Side-chain substitutions in a nanobody designed against a 4'-phosphopantetheinyl transferase superfamily protein

The target was a 4'-phosphopantetheinyl transferase superfamily protein from Mycoplasmatota, with the sequence: MISIDLTKIKRFRKISFQAIKRILHPAEIEDFLNLDKTKKTIFLATRWALKECIFKIDNSLFEFKNILIEKTTNGKYIFKDFQLSTTNEDGYVVAVAFKS

The starting nanobody, numbered sequentially and not by an antibody scheme, was: QVQLVESGGGLVQAGGTLKLSCAASGSISSLASLAWYRQAPGKQRELVASIYIDGYLKYADSVKGRFTISKDNAENTLYLRMNSLKPEDTAVYYCKALEYTGYTANIYWGQGTQVTVSS

The predicted pose of the binder on its target:
């Protein structure tokens, strides 16, 4: 199965901490807190888009705070047996997920 | 307000073992995460290991297979068991807690405990 999601980055500029806790795993929140303001917004949008893609493939993964997406030193996203990729341009993030 | 007090540091020969403890002033079972960091002279503070509220564990590559993070919710204590110690492990070790409040995250640090590994 394959999924795609398109997300506006600016949607995440004034998001509350309550909403952030529902989207991000605590390990992701630690990474998020260490980012500068501009990178915080892109980080949120990217993780949201990836988790939307994961949810579209596996509807049991509806609590995004329980999805911990890791990123390798080479920039590859890791979650279970999903294959994940993103790109961003002109204020948008596109995410793709694949699971055989 | 969470107070964190580290103990168990000291001088040990290379190849040796130490167990660090971090006592918290309150319950640790609801904390979002607990972690050990270290800072060697002239270097930046770096992550050693973390334990998250859901049981996920994270280790720095340099300590994987040698160090074990654990906690005891009943004793409100975080542990770091350090095996096969190397001179490069010499540092001040700090305990860190991440607490969610209603509208923010609070970070607490201990005072640190010195670990010195002699060759």

All structures and outcomes described here were computed rather than measured, and real binding may differ.

The first variant, G102T, was predicted to boost binding. Gly102, in the binder's CDR3, had formed a backbone hydrogen bond with target Gln18, whereas threonine only brushed target Phe17 and Gln18. These contacts did not explain the gain, although a β-branched residue in place of flexible glycine may have steadied the loop. This variant became the working design.

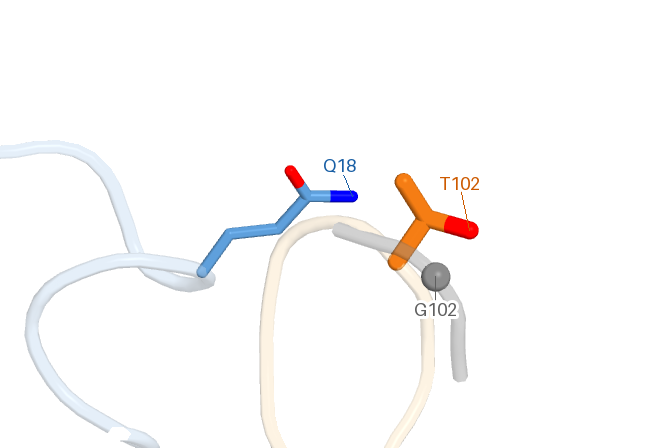
G102T beside target Gln18, with the old residue in gray, the new side chain in orange and the target residue in blue. Dashes in these pictures mark polar contacts in a single prediction; the discussion ignores those that don't recur across predictions.

K96R+Y103H, both in CDR3, gave a poorer predicted binder and was set aside. Arg96 preserved the salt bridge from Lys96 to target Glu30 and also packed against that residue, while His103 grazed target Phe17 as the tyrosine had. Binder Tyr56 gained contact with target His25. With no evident loss, the contacts did not account for the decline, and neither substitution could be singled out.

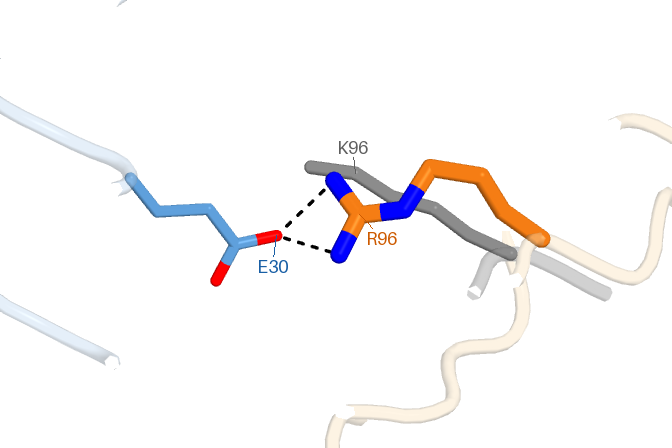
K96R shown with target Glu30.

With A32W+T101K, predicted binding was much weaker. In the working design, Ala32 of CDR1 rested against target Pro26, and Thr101 of CDR3 lightly touched target Phe17 and Lys21. The variant could not be placed reliably on the target, so its contacts were unknown. Tryptophan may have been too large for the space beside Pro26, or the new lysine may have been repelled by Lys21.

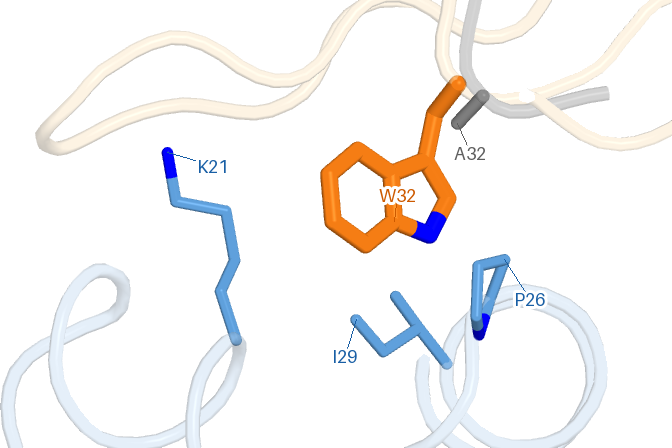
A32W shown with target Lys21, Pro26 and Ile29.

The CDR1 substitution S33R was computed to be strongly unfavorable. Serine's hydrogen bond to target Glu30 gave way to a salt bridge and packing with the same residue. Meanwhile, binder Tyr100 lost its packing against target Lys21 and gained hydrogen bonds to the target backbone at Pro26 and Glu30, and binder Thr102 settled against target Gln18. These shifts suggested that accommodating the long arginine disturbed CDR3, at a cost that the new charge pair did not repay.

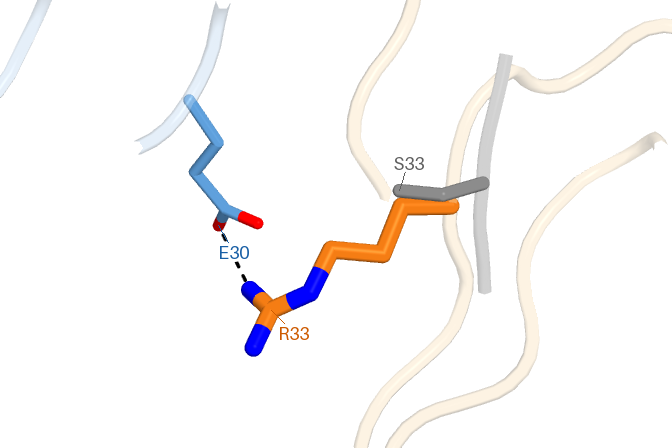
S33R beside target Glu30.

Y52W+T102A was a far poorer predicted binder. Tyr52 of CDR2 had lain against target His25, Pro26 and Ala27 and hydrogen-bonded to Glu30, while binder Thr102 had only skimmed target Phe17 and Gln18. No dependable arrangement of the new complex emerged. Tryptophan is bulkier than tyrosine and lacks its hydroxyl, which made it the likelier cause, although the alanine may have contributed.

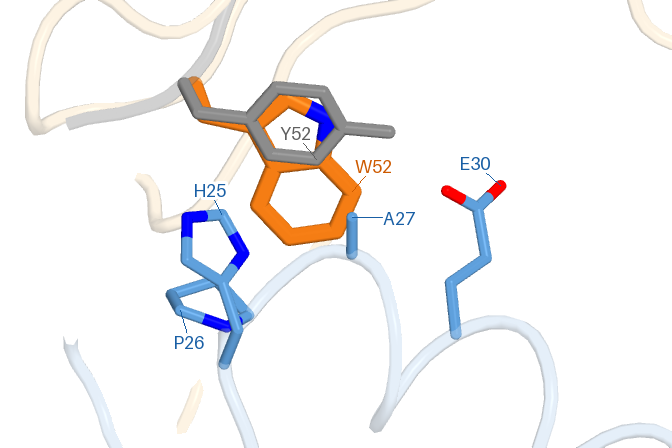
Y52W with target His25, Pro26, Ala27 and Glu30.

The CDR3 pair L98P+Y103D was predicted to diminish binding sharply. Leu98 had packed against target Glu30, but proline scarcely reached it, and the salt bridge from binder Lys96 to Glu30 disappeared. Asp103, like the tyrosine, was only marginally in contact with target Phe17. Proline restricts the backbone and has no amide hydrogen, so it may have distorted the stretch that positioned Lys96.

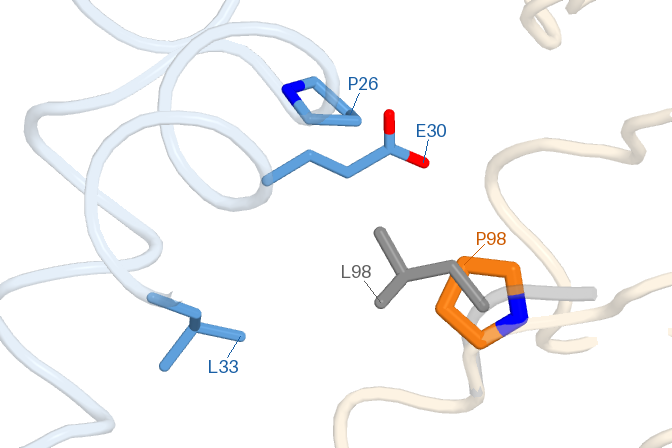
L98P with target Pro26, Glu30 and Leu33.

For L98F+Y100L, also in CDR3, predicted binding was stronger. Whereas Leu98 had packed only against target Glu30, Phe98 extended across Ile29, Glu30 and Leu33 on the target helix. Leu100 kept the tyrosine's contacts with target Pro26 and Ile29 but gave up those with Phe17 and Lys21. Broader coverage of the helix's nonpolar side chains by the phenyl ring was a plausible explanation, though neither substitution was tested alone. Both joined G102T in the working design.

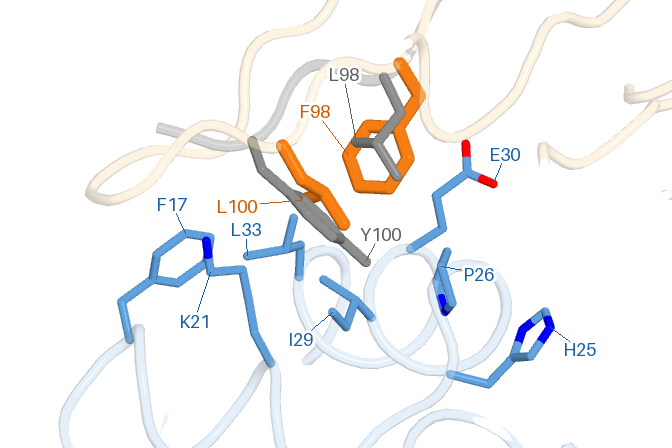
L98F+Y100L among target Phe17, Lys21, His25, Pro26, Ile29, Glu30 and Leu33.

T102D+T104E left predicted binding essentially unchanged and was not adopted. In the new working design, Thr102 made a backbone hydrogen bond to target Gln18, which Asp102 exchanged for a salt bridge with target Lys21. Nearby in CDR3, Glu104 stayed at the fringe of target Phe17, as threonine had. One polar interaction may simply have offset the loss of another.

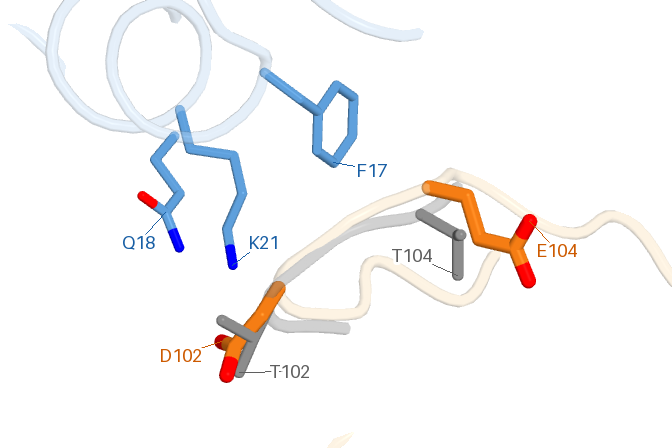
T102D+T104E with target Phe17, Gln18 and Lys21.

Y103T+T104E was computed to be about neutral. Binder Tyr103 had made glancing contact with target Phe17 and Gln18, and threonine retained only the touch on Phe17. Glu104 again hardly engaged that residue. The aromatic ring at position 103 therefore appeared to contribute little.

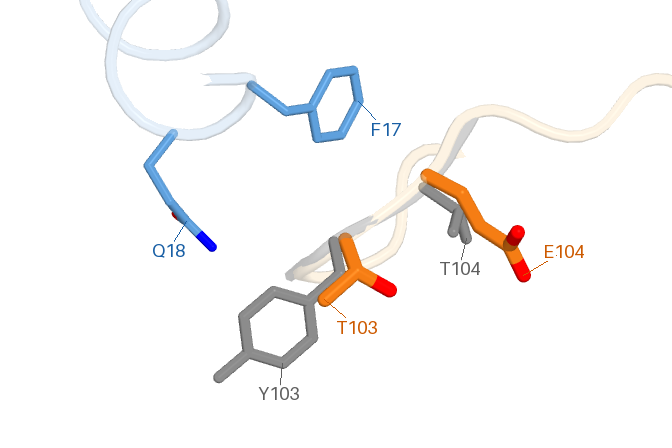
Y103T+T104E beside target Phe17 and Gln18.

T102D alone made no appreciable difference to predicted binding. The backbone hydrogen bond to target Gln18 was lost, and aspartate lay only loosely against target Phe17, Gln18 and Lys21. The earlier salt bridge did not recur, suggesting that it was not a robust interaction.

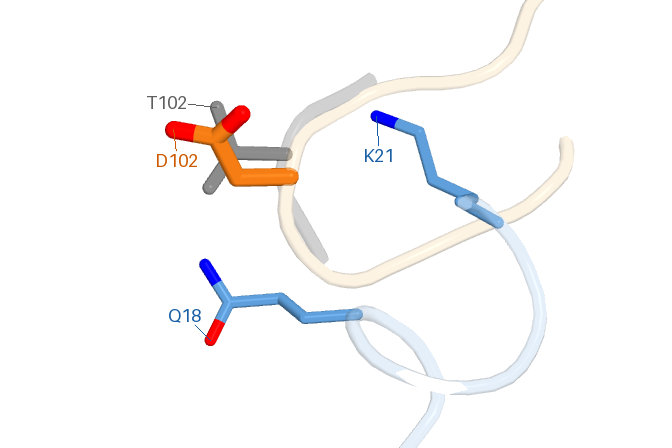
T102D with target Gln18 and Lys21.

T102D+Y103T was likewise predicted to bind about as well as the working design. Binder Asp102 again traded the hydrogen bond for faint contacts with target Phe17, Gln18 and Lys21, and Thr103 just reached Phe17. Tolerance of both changes together was consistent with a peripheral role for this part of CDR3.

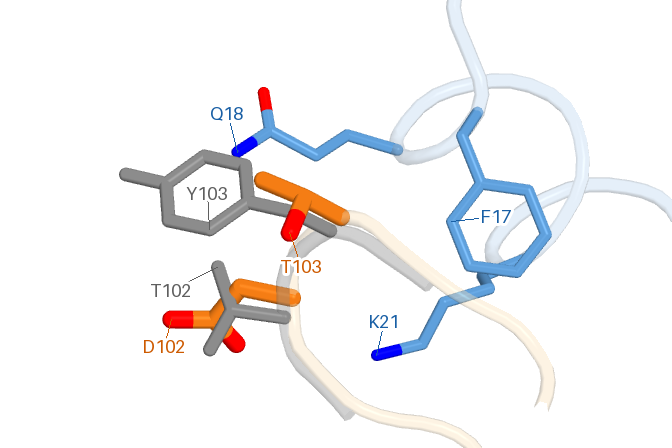
T102D+Y103T with target Phe17, Gln18 and Lys21.

With Y103T+N106L, predicted binding stayed much the same. Binder Thr103 kept a slight contact with target Phe17 but not Gln18, and neither asparagine nor leucine at CDR3 position 106 engaged the target consistently. The added hydrophobic side chain apparently had no target surface to cover.

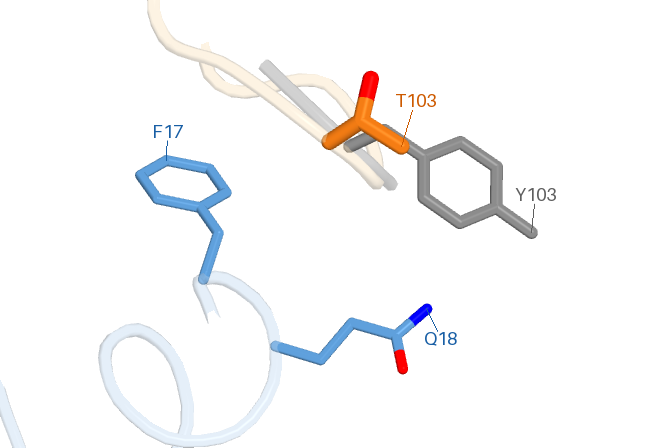
Y103T beside target Phe17 and Gln18.

Y52H+T101Q was predicted to diminish binding greatly. Binder Tyr52 had packed against target His25, Pro26, Ala27 and Glu30 and hydrogen-bonded to Glu30, but the smaller histidine retained only Ala27. Gln101 preserved the backbone hydrogen bond that Thr101 made to target Lys21, and a hydrogen bond gained between binder Ser33 and Glu30 did not compensate. The losses pointed to position 52, where tyrosine seemed to supply both the shape and the reach required, although it was never changed in isolation.

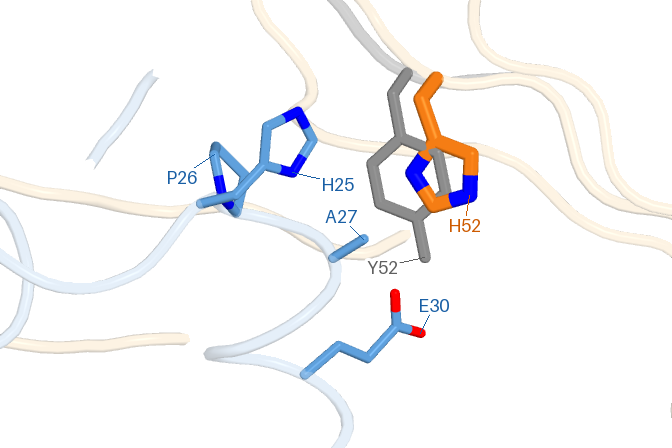
Y52H with target His25, Pro26, Ala27 and Glu30.

On its own, T104E was computed to be neutral. Threonine and glutamate both made only passing contact with target Phe17, in keeping with the paired variants, in which the added charge had also found no partner.

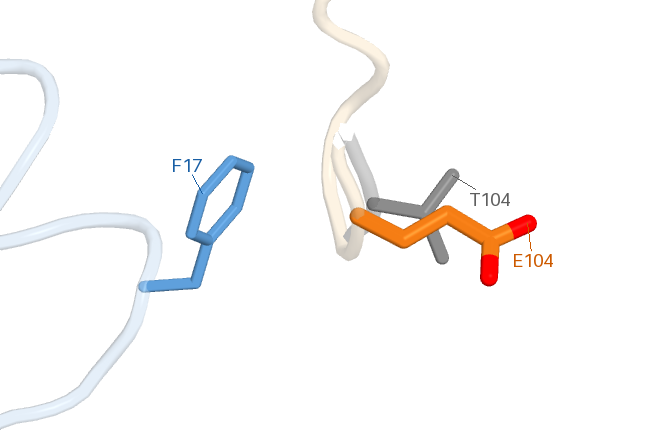
T104E beside target Phe17.

K96N+F98Y produced a much poorer predicted binder. The shorter, uncharged Asn96 lost the salt bridge to target Glu30 and made no stable contact in its place. Tyr98 still lay against Glu30 but no longer against target Ile29 or Leu33, perhaps because its hydroxyl was poorly suited to that nonpolar surface. Either loss, or both, could have caused the decline.

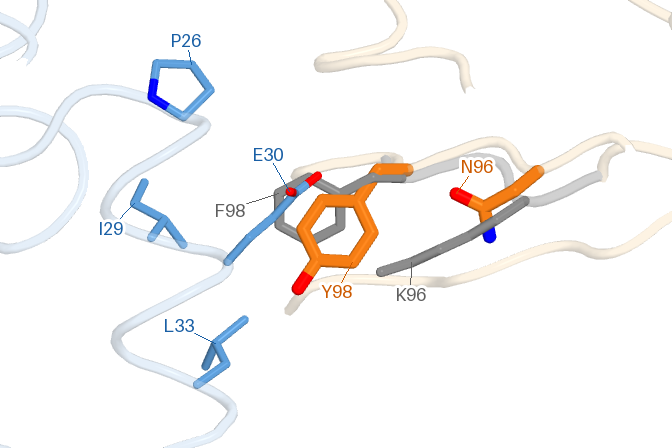
K96N+F98Y with target Pro26, Ile29, Glu30 and Leu33.

A105P, in CDR3, left predicted binding about level and was not retained. Proline kept alanine's packing against target Phe17 and also reached target Leu33. The ring was evidently tolerated here, but the extra contact brought no clear benefit.

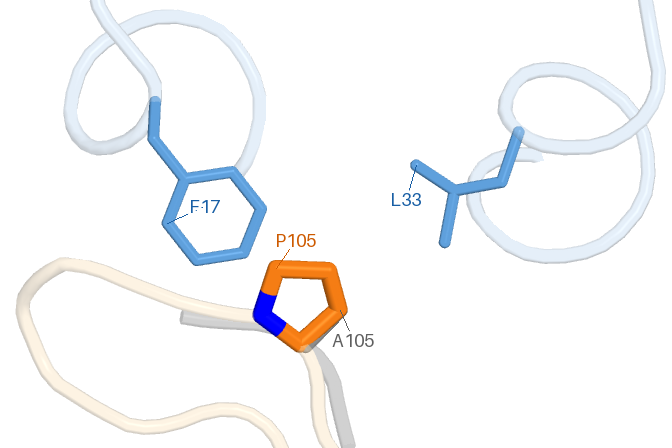
A105P with target Phe17 and Leu33.

The best design overall carried L98F+Y100L+G102T and was a far better predicted binder than the starting nanobody, with a confidently modelled interface. Its sequence was: QVQLVESGGGLVQAGGTLKLSCAASGSISSLASLAWYRQAPGKQRELVASIYIDGYLKYADSVKGRFTISKDNAENTLYLRMNSLKPEDTAVYYCKAFELTTYTANIYWGQGTQVTVSS

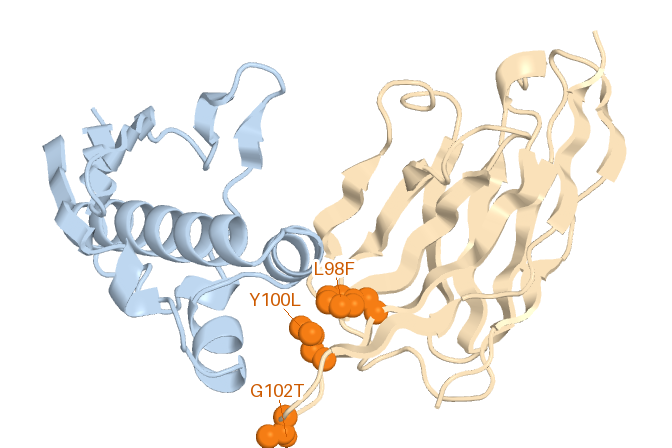
The whole final complex, with the target in pale blue, the binder in pale orange and the side chains changed by L98F+Y100L+G102T as orange spheres.

Taken together, the predictions favored a binder centered on target Glu30 and the helical surface from Pro26 to Leu33. Glu30 was best served by a lysine at binder position 96 for the salt bridge and a tyrosine at 52 for packing and a hydrogen bond. Nonpolar side chains suited the adjoining surface, with the pair of binder Phe98 and Leu100 covering target Pro26, Ile29 and Leu33. In CDR2, Asp54 hydrogen-bonded to target His25, and Tyr56 engaged target Leu68 and Glu70, but alternatives were not examined. Binder Thr101 and Thr102 made backbone hydrogen bonds to target Lys21 and Gln18, with threonine preferred over glycine at 102 and aspartate comparable to threonine. Alanine or proline at binder position 105 sufficed against target Phe17, while positions 103, 104 and 106 tolerated change without gain. The predictions argued against arginine at binder position 33 and, less certainly because the substitutions came in pairs, against tryptophan at 32, lysine at 101, proline or tyrosine at 98, and replacement of Tyr52 or Lys96.